Engineer: The target is the AAA family ATPase p60 katanin from Sulfolobaceae, possibly just one domain of it: MSAQVMLEDMARKYAILAVKADKEGKVDDAITYYKKAIEVLSQIIVLYPESVARTAYEQMINEYKKRISYLEKVLPASSDGSG

The starting antibody Fv, numbered sequentially along each chain, is: VH: QVQLQESGAELVRPGASVKLSCKASGYTFTGYAMNWVKQRPGQGLEWIGNIWVDDGSTNYNQKFKDKATLTVDKSSNTAYIQLSSPTSEDSAVYYCTRGPLGSDYWGQGTTLTVSA VL: DIQLTQSPALMSASPGEKVTMTCSASSSVMFMYWYQQKPRSSPKPWIYLTPVLASGVPARFSGSGSGTSYSLTISSMEAEDAATYYCQQNFLPPYTFGGGTKLELK

In silico complex, binder last:
């Protein structure tokens, strides 16, 4: 199993955890898991800069960053949506 | 409750530009992207493109790049798709869907009929 | 563009039967999304990120797969499951859909 495949599996696991937490209203957990997914995807890009999947990783990173930005605005009102 | 309310059915002649709308409610409009999806009978679903509401940035399926223009109006919580120079091949149901991370809410669809 | 091929295009199942339909991608993707559509209705989110059921989806549904091969399984067919199911990849734009599997009650 290549290092790229192993890192994709890690990113997949974190992404699933992030989206589940997000949909359940667990804002802190969602932010944490989105950040971890971004870290792994960024590592893939560093190690495999010529990968045909690079654009997909960059798109995922951008989407997760935008999601984190939104969730951080909601976090100061943490008494709502905490679950 | 999240709702995407699309504009009503349209009947247009070939070449007459048409603009379809999708009004969002029940969530913070600027926190998400809006996708547009075309469905012709027997052709299944086609992703047209999306627009990020906060900065207006767009991604288009190359197939639709010269056909569709996606815009948003933040003040009215409304997303738009404009179809240029419609032909009978543009006759379809057009859905708006909320992103990112798949399409978690769908509008009811707008039927566009382009008369021959 | 990543092409998604769903198989079969049309299938029937009796109540209680196990149902499996497939979605093949022309190149590797990380996730698969599934939508259920009934006549005269919008598609509904059904499965996202391969195994995660959307809110309100019965536990008899499951999604699995990786790389280029994904499937949706119904452990025991119910009449209300008759619908068309579409897969979608969200890995590389354009975010293409499969052609659909129409599931009918036998």
């Amino acid at each position: 199993m290549s290092a790229q495949v192993m890192l994709e599996d890690m990113a997949r696991k974190y992404a699933i955890l992030a989206v589940k937490a997000d949909k359940e209203g667990k804002v802190d957990d969602a932010i944490t898991y989105y950040k971890k997914a971004i870290e792994v995807l960024s590592q893939i890009i560093v190690l495999y800069p010529e990968s045909v999947a690079r654009t997909a990783y960059e798109q995922m990173i951008n989407e997760y960053k935008k999601r984190i930005s939104y969730l951080e605005k909601v976090l100061p009102a943490s008494s709502d949506g905490s679950g | 409750q999240v709702q995407l309310q699309e504009s009503g059915a349209e009947l247009v002649r070939p070449g007459a530009s048409v603009k379809l709308s999708c009004k969002a409610s029940g969530y913070t409009f600027t926190g998400y992207a809006m996708n547009w999806v075309k469905q012709r009978p027997g052709q299944g679903l086609e992703w047209i493109g999306n627009i990020w509401v906060d900065d207006g940035s767009t991604n288009y399926n190359q197939k639709f790049k010269d056909k569709a223009t996606l815009t948003v109006d933040k003040s009215s919580n409304t997303a738009y798709i404009q179809l240029s120079s419609p032909t009978s091949e543009d006759s379809a149901v057009y859905y708006c869907t909320r992103g990112p991370l798949g399409s978690d809410y769908w509008g009811q669809g707008t039927t566009l009929t382009v008369s021959a | 563009d990543i092409q998604l091929t769903q198989s079969p295009a049309l299938m029937s199942a009796s109540p209680g039967e196990k149902v499996t339909m497939t979605c093949s991608a022309s190149s590797s993707v990380m996730f698969m999304y599934w939508y259920q559509q009934k006549p005269r209705s919008s598609p509904k989110p059904w499965i996202y990120l391969t195994p995660v059921l959307a809110s309100g989806v019965p536990a008899r549904f499951s999604g699995s797969g990786s790389g280029t091969s994904y499937s949706l399984t119904i452990s025991s067919m119910e009449a209300e499951d008759a619908a068309t199911y579409y897969c979608q990849q969200n890995f590389l734009p354009p975010y293409t859909f499969g052609g659909g599997t129409k599931l009918e009650l036998k």

Where does it sit?

Analyst: On a helical surface, where the light chain covers a largely nonpolar patch around target I16, V19, A56 and M60, and the heavy chain faces target E63, K66, R67 and Y70. Every structure and binding outcome here is computed, not measured.

Engineer: The first round is light F91Y, in CDR-L3. What happens?

Analyst: It is predicted to be neutral. The phenylalanine rests against target A53, A56 and Y57, while tyrosine keeps only A56. The added hydroxyl brings no evident benefit, so F91 stays.

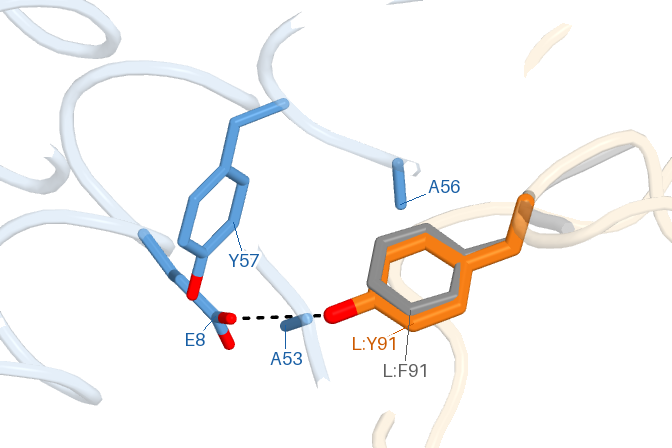
Light F91Y near target A53, A56 and Y57, with the old side chain gray, the new one orange and target residues blue. Each close-up shows one of several predicted models, with close polar atoms joined by dashes; the text counts only contacts that most of the models share.

Engineer: What about heavy D55N with heavy N59E, in CDR-H2?

Analyst: The calculation strongly disfavors the pair. Heavy D55 forms a salt bridge with target K66, and heavy N59 only grazes target Q59. The variant has no reliable pose. Losing the charge beside K66 may matter, but the two mutations cannot be separated.

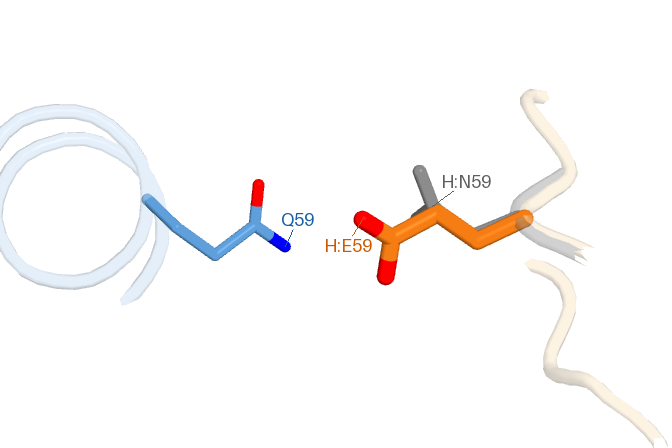
Heavy N59E beside target Q59, laid onto the earlier design's pose.

Engineer: And heavy G31V, in CDR-H1?

Analyst: The modelled interaction gets weaker. The glycine lies at the edge of target R67 and Y70, and with valine the complex cannot be placed confidently. A branched side chain may crowd that spot or strain the loop.

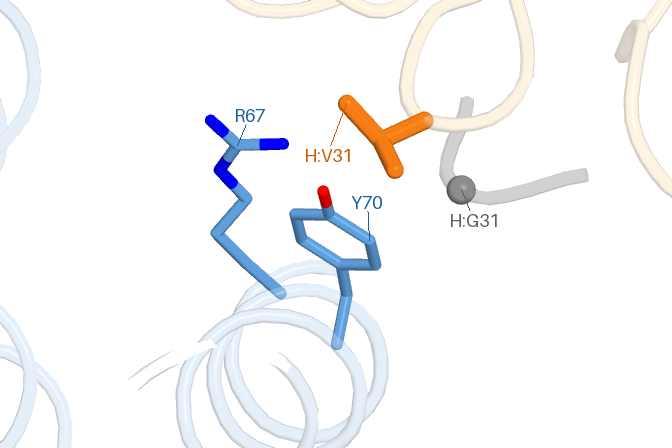
Heavy G31V near target R67 and Y70.

Engineer: How does heavy S57D fare?

Analyst: It is predicted to be beneficial. This CDR-H2 serine hardly reaches target K66, whereas aspartate forms a salt bridge with it, probably reinforcing the acidic cluster around that lysine. Elsewhere, light P93 meets target Q59 and light P51 leaves target I16. The mutation enters the working design.

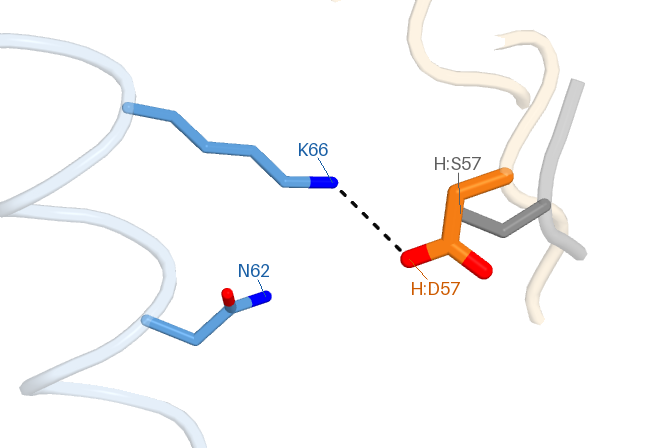
Heavy S57D with target N62 and K66.

Engineer: What does light M30N do in CDR-L1?

Analyst: It makes the modelled interaction much weaker. Methionine lies against target E8, A11, R12 and M60, and its backbone hydrogen-bonds to R12. Asparagine yields no dependable pose, and is probably too short and polar to cover that surface.

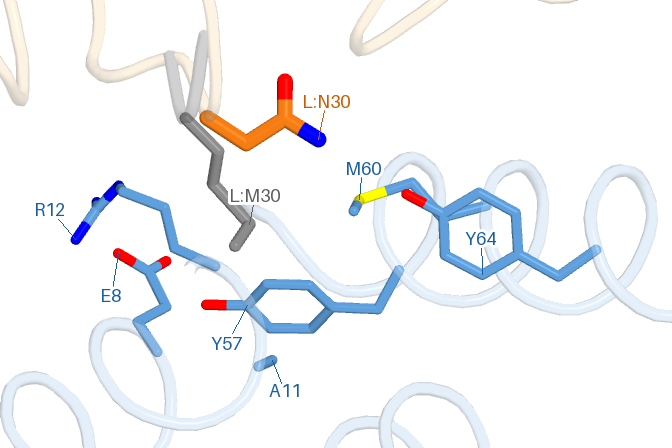
Light M30N near target E8, A11, R12 and M60, laid onto the earlier design's pose.

Engineer: Next is heavy P100E, in CDR-H3.

Analyst: That is disfavored by the calculation. Proline sits against target E63; glutamate contacts target R67 instead, without a salt bridge. Light P51 regains target I16, but losing proline's rigidity and placing an acid near E63 may cost more.

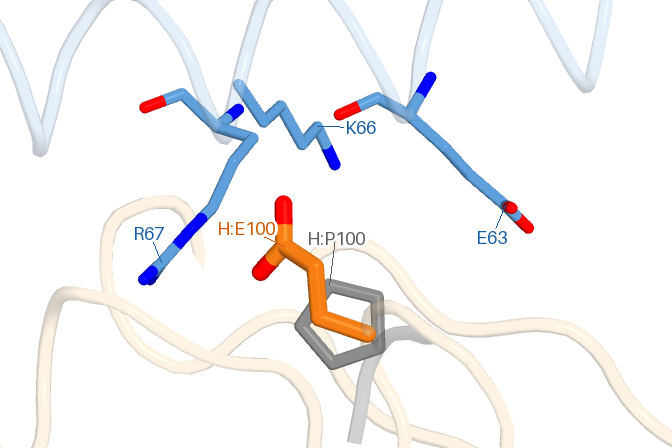
Heavy P100E among target E63, K66 and R67.

Engineer: What about heavy Y32L, in CDR-H1?

Analyst: The prediction is strongly deleterious. Tyrosine both lies against target R67 and hydrogen-bonds to it. Leucine has neither ring nor hydroxyl, which plausibly explains why no convincing pose emerges.

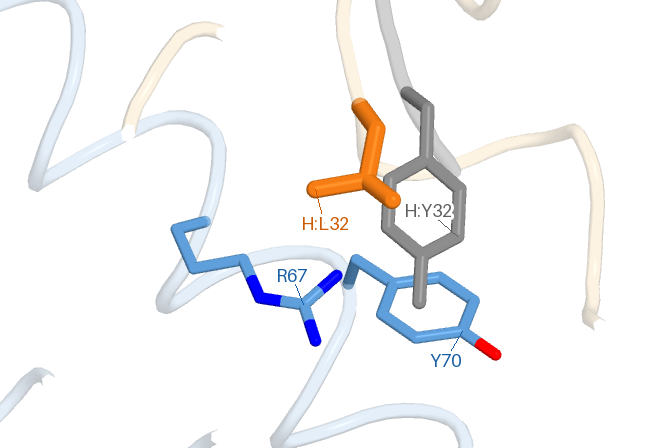
Heavy Y32L beside target R67 and Y70.

Engineer: Suppose light M30L comes with light Y95A?

Analyst: Together they are predicted to be neutral. Leucine keeps target E8, R12 and M60 and the backbone hydrogen bond, though not A11. In CDR-L3, alanine drops the tyrosine's hydrogen bond to target Q59. Another hydrophobic residue seems acceptable at light 30, although the effects could offset each other. Neither is kept.

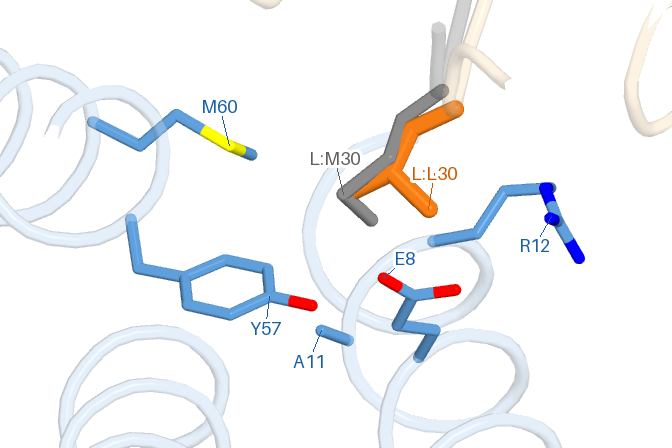
Light M30L with target E8, A11, R12 and M60.

Engineer: And heavy D55E?

Analyst: The modelled interaction weakens. Glutamate still touches target K66, but the salt bridge is gone. The charge is unchanged, so the longer side chain presumably puts it in the wrong place.

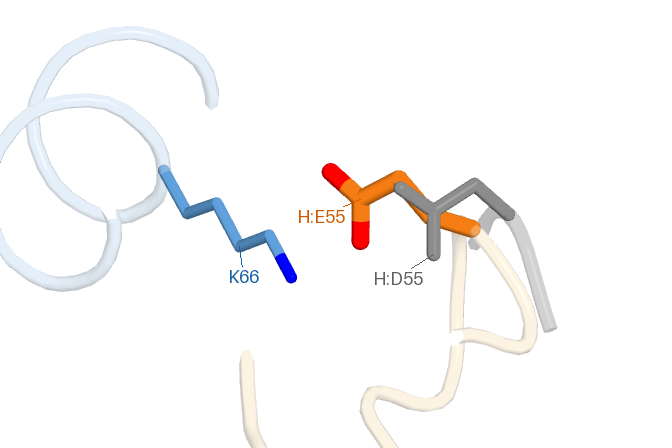
Heavy D55E beside target K66.

Engineer: How about light M30D?

Analyst: The calculation disfavors it strongly. Methionine's contacts with target E8, A11, R12 and M60 give way to an unreliable pose. Despite the nearby arginine, an acid does not substitute, again suggesting a need for nonpolar bulk.

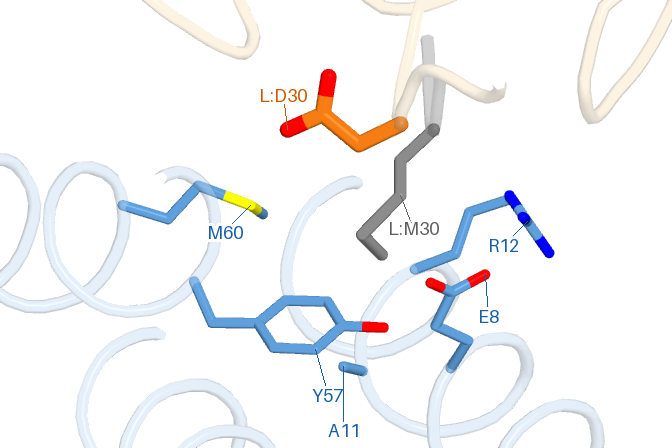
Light M30D near target E8, R12 and M60, laid onto the earlier design's pose.

Engineer: What comes of heavy G31S plus heavy P100V?

Analyst: A much weaker modelled interaction. In the working design, the glycine backbone hydrogen-bonds to target R67 and the proline touches target E63. The variant cannot be positioned with confidence. Both residues probably shape their loops, and either mutation could be responsible.

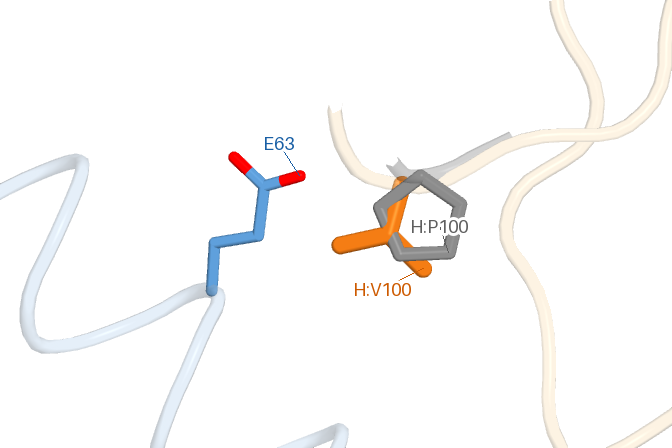
Heavy P100V beside target E63, laid onto the earlier design's pose.

Engineer: Now light V52L with light P93N?

Analyst: The modelled interaction gets much stronger. In CDR-L2, valine touches target K20, while leucine reaches target I16, which light P51 also regains. In CDR-L3, asparagine gives up the proline's contact with target Q59. Better nonpolar coverage of I16 may help, but these contacts hardly explain so large a gain, and neither mutation is isolated. Both join the working design.

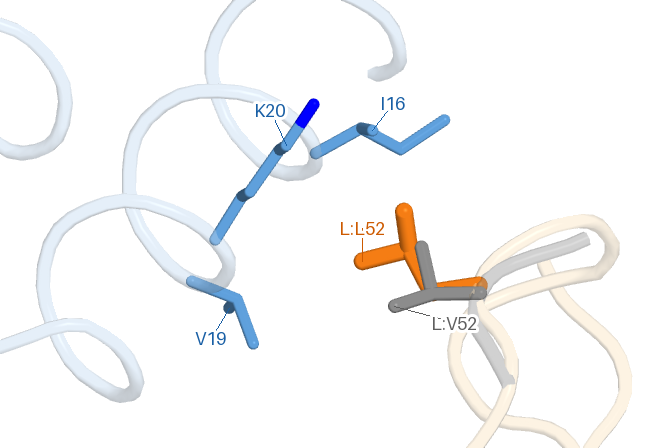
Light V52L with target I16, V19 and K20.

Engineer: What about heavy T28I and heavy G31V together?

Analyst: They are predicted to be strongly deleterious. Both new CDR-H1 side chains touch target Y70, but the threonine's hydrogen bond to Y70 and the glycine's backbone bond to target R67 disappear. G31V is disfavored alone on an earlier design, so it probably contributes.

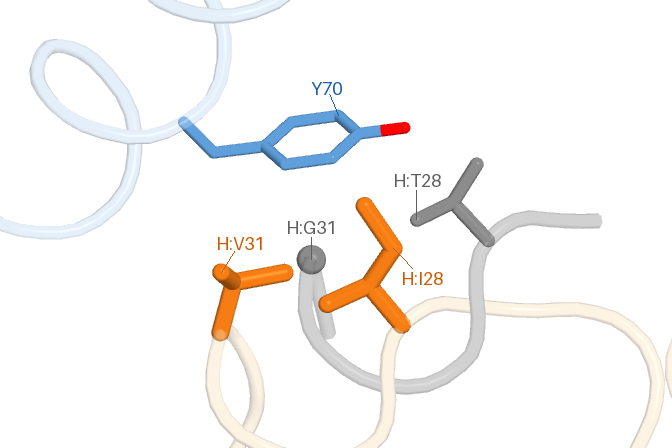
Heavy T28I and G31V beside target Y70.

Engineer: And light L49A, in CDR-L2?

Analyst: The calculation disfavors it. Leucine covers target I16 and V19, while alanine just brushes I16. Heavy L101 also loses target Y34 and Y64, and light P51 loses I16. The smaller side chain probably leaves this hydrophobic patch underfilled.

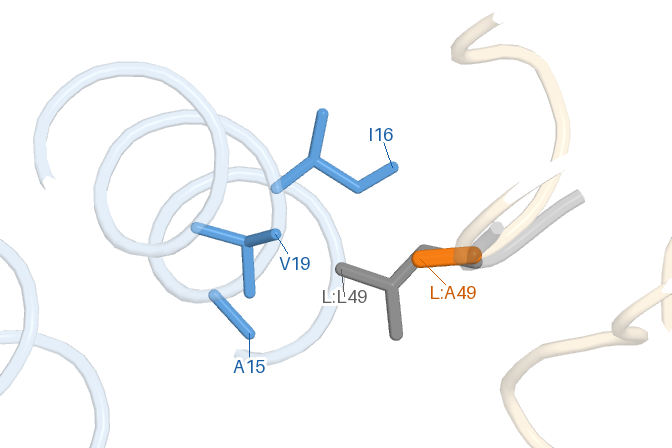
Light L49A near target A15, I16 and V19.

Engineer: How does heavy T28W do alone?

Analyst: The modelled interaction is about unchanged. Tryptophan lies against target Y70 and V74 but lacks the threonine's hydrogen bond, perhaps an even trade. Heavy L101 also shifts from target Y34 and Y64 toward D22 and K23. T28 stays.

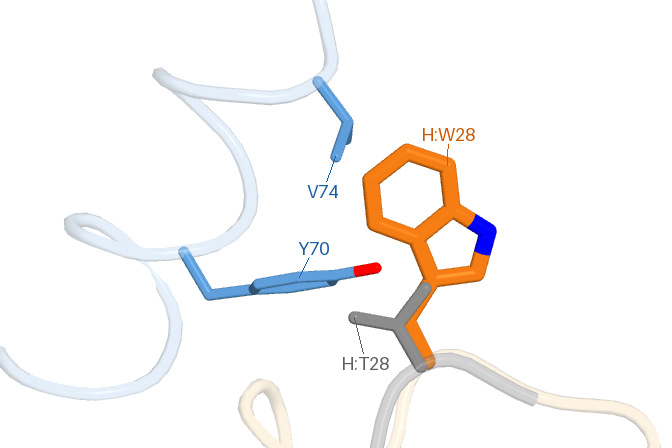
Heavy T28W with target Y70 and V74.

Engineer: What does heavy L101W bring to CDR-H3?

Analyst: A stronger modelled interaction. Leucine contacts target V19, Y34 and Y64. Tryptophan keeps V19, leaves Y64, reaches D22, K23 and R67, and hydrogen-bonds to Y34. Its broad ring with a polar NH appears to suit this mixed surface, even though heavy R98 now sits near the like-charged target K23. It is carried forward.

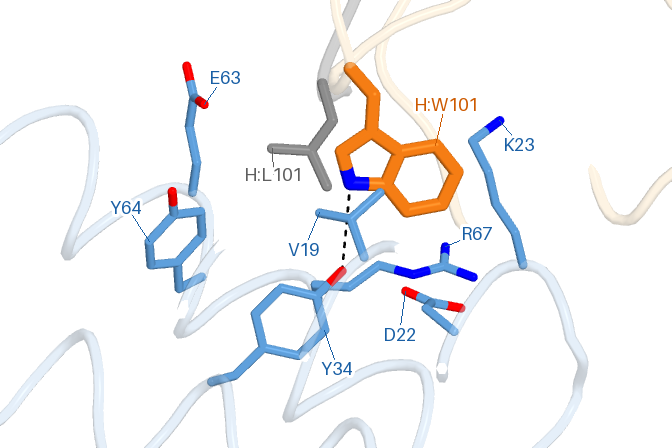
Heavy L101W among target V19, D22, K23, Y34 and R67.

Engineer: And heavy G31S with light F91W?

Analyst: The pair is predicted to be deleterious. Serine keeps the backbone bond to target R67 and adds contact with Y70, but heavy Y32 loses its hydrogen bond to R67. Tryptophan retains target A56, Y57 and M60 while losing A53, and light M30 loses target A11. Either mutation might be disturbing its neighbors.

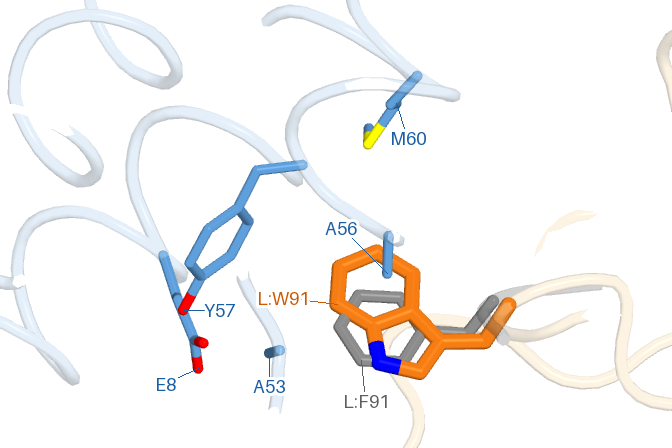
Light F91W near target A53, A56, Y57 and M60.

Engineer: Which design comes out best overall?

Analyst: The one with heavy S57D and L101W and light V52L and P93N. The calculation favors it greatly over the start, with a confident predicted interface. Its sequence is: VH: QVQLQESGAELVRPGASVKLSCKASGYTFTGYAMNWVKQRPGQGLEWIGNIWVDDGDTNYNQKFKDKATLTVDKSSNTAYIQLSSPTSEDSAVYYCTRGPWGSDYWGQGTTLTVSA VL: DIQLTQSPALMSASPGEKVTMTCSASSSVMFMYWYQQKPRSSPKPWIYLTPLLASGVPARFSGSGSGTSYSLTISSMEAEDAATYYCQQNFLNPYTFGGGTKLELK

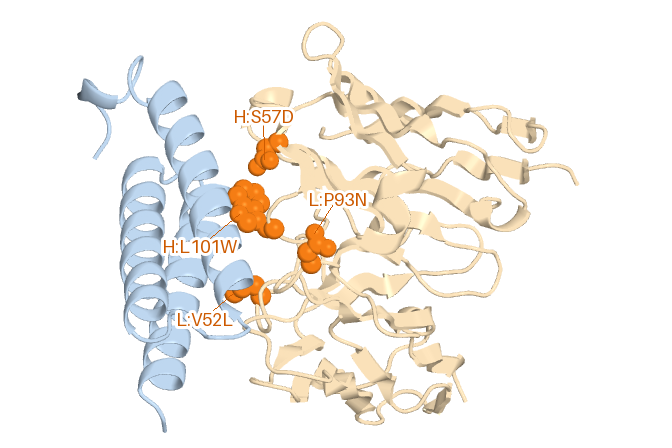
The final complex, with the target pale blue, the binder pale orange and side chains that differ from the start as orange spheres.

Engineer: So what does this target want from a binder?

Analyst: The predictions favor short acids at heavy 55 and 57 around target K66, and tyrosine at heavy 32 against target R67, with glycine at heavy 31 and proline at heavy 100 retained. They favor tryptophan at heavy 101, spanning target V19, K23 and Y34.

On the light chain they favor hydrophobic coverage: methionine or perhaps leucine at 30 by target R12 and M60, leucine at 49 over target I16 and V19, and phenylalanine or tyrosine at 91 by target A56. Leucine at light 52 is supported only together with asparagine at light 93.

They argue against short polar residues at light 30, alanine at light 49, leucine at heavy 32, valine at heavy 31, and glutamate at heavy 55 or 100.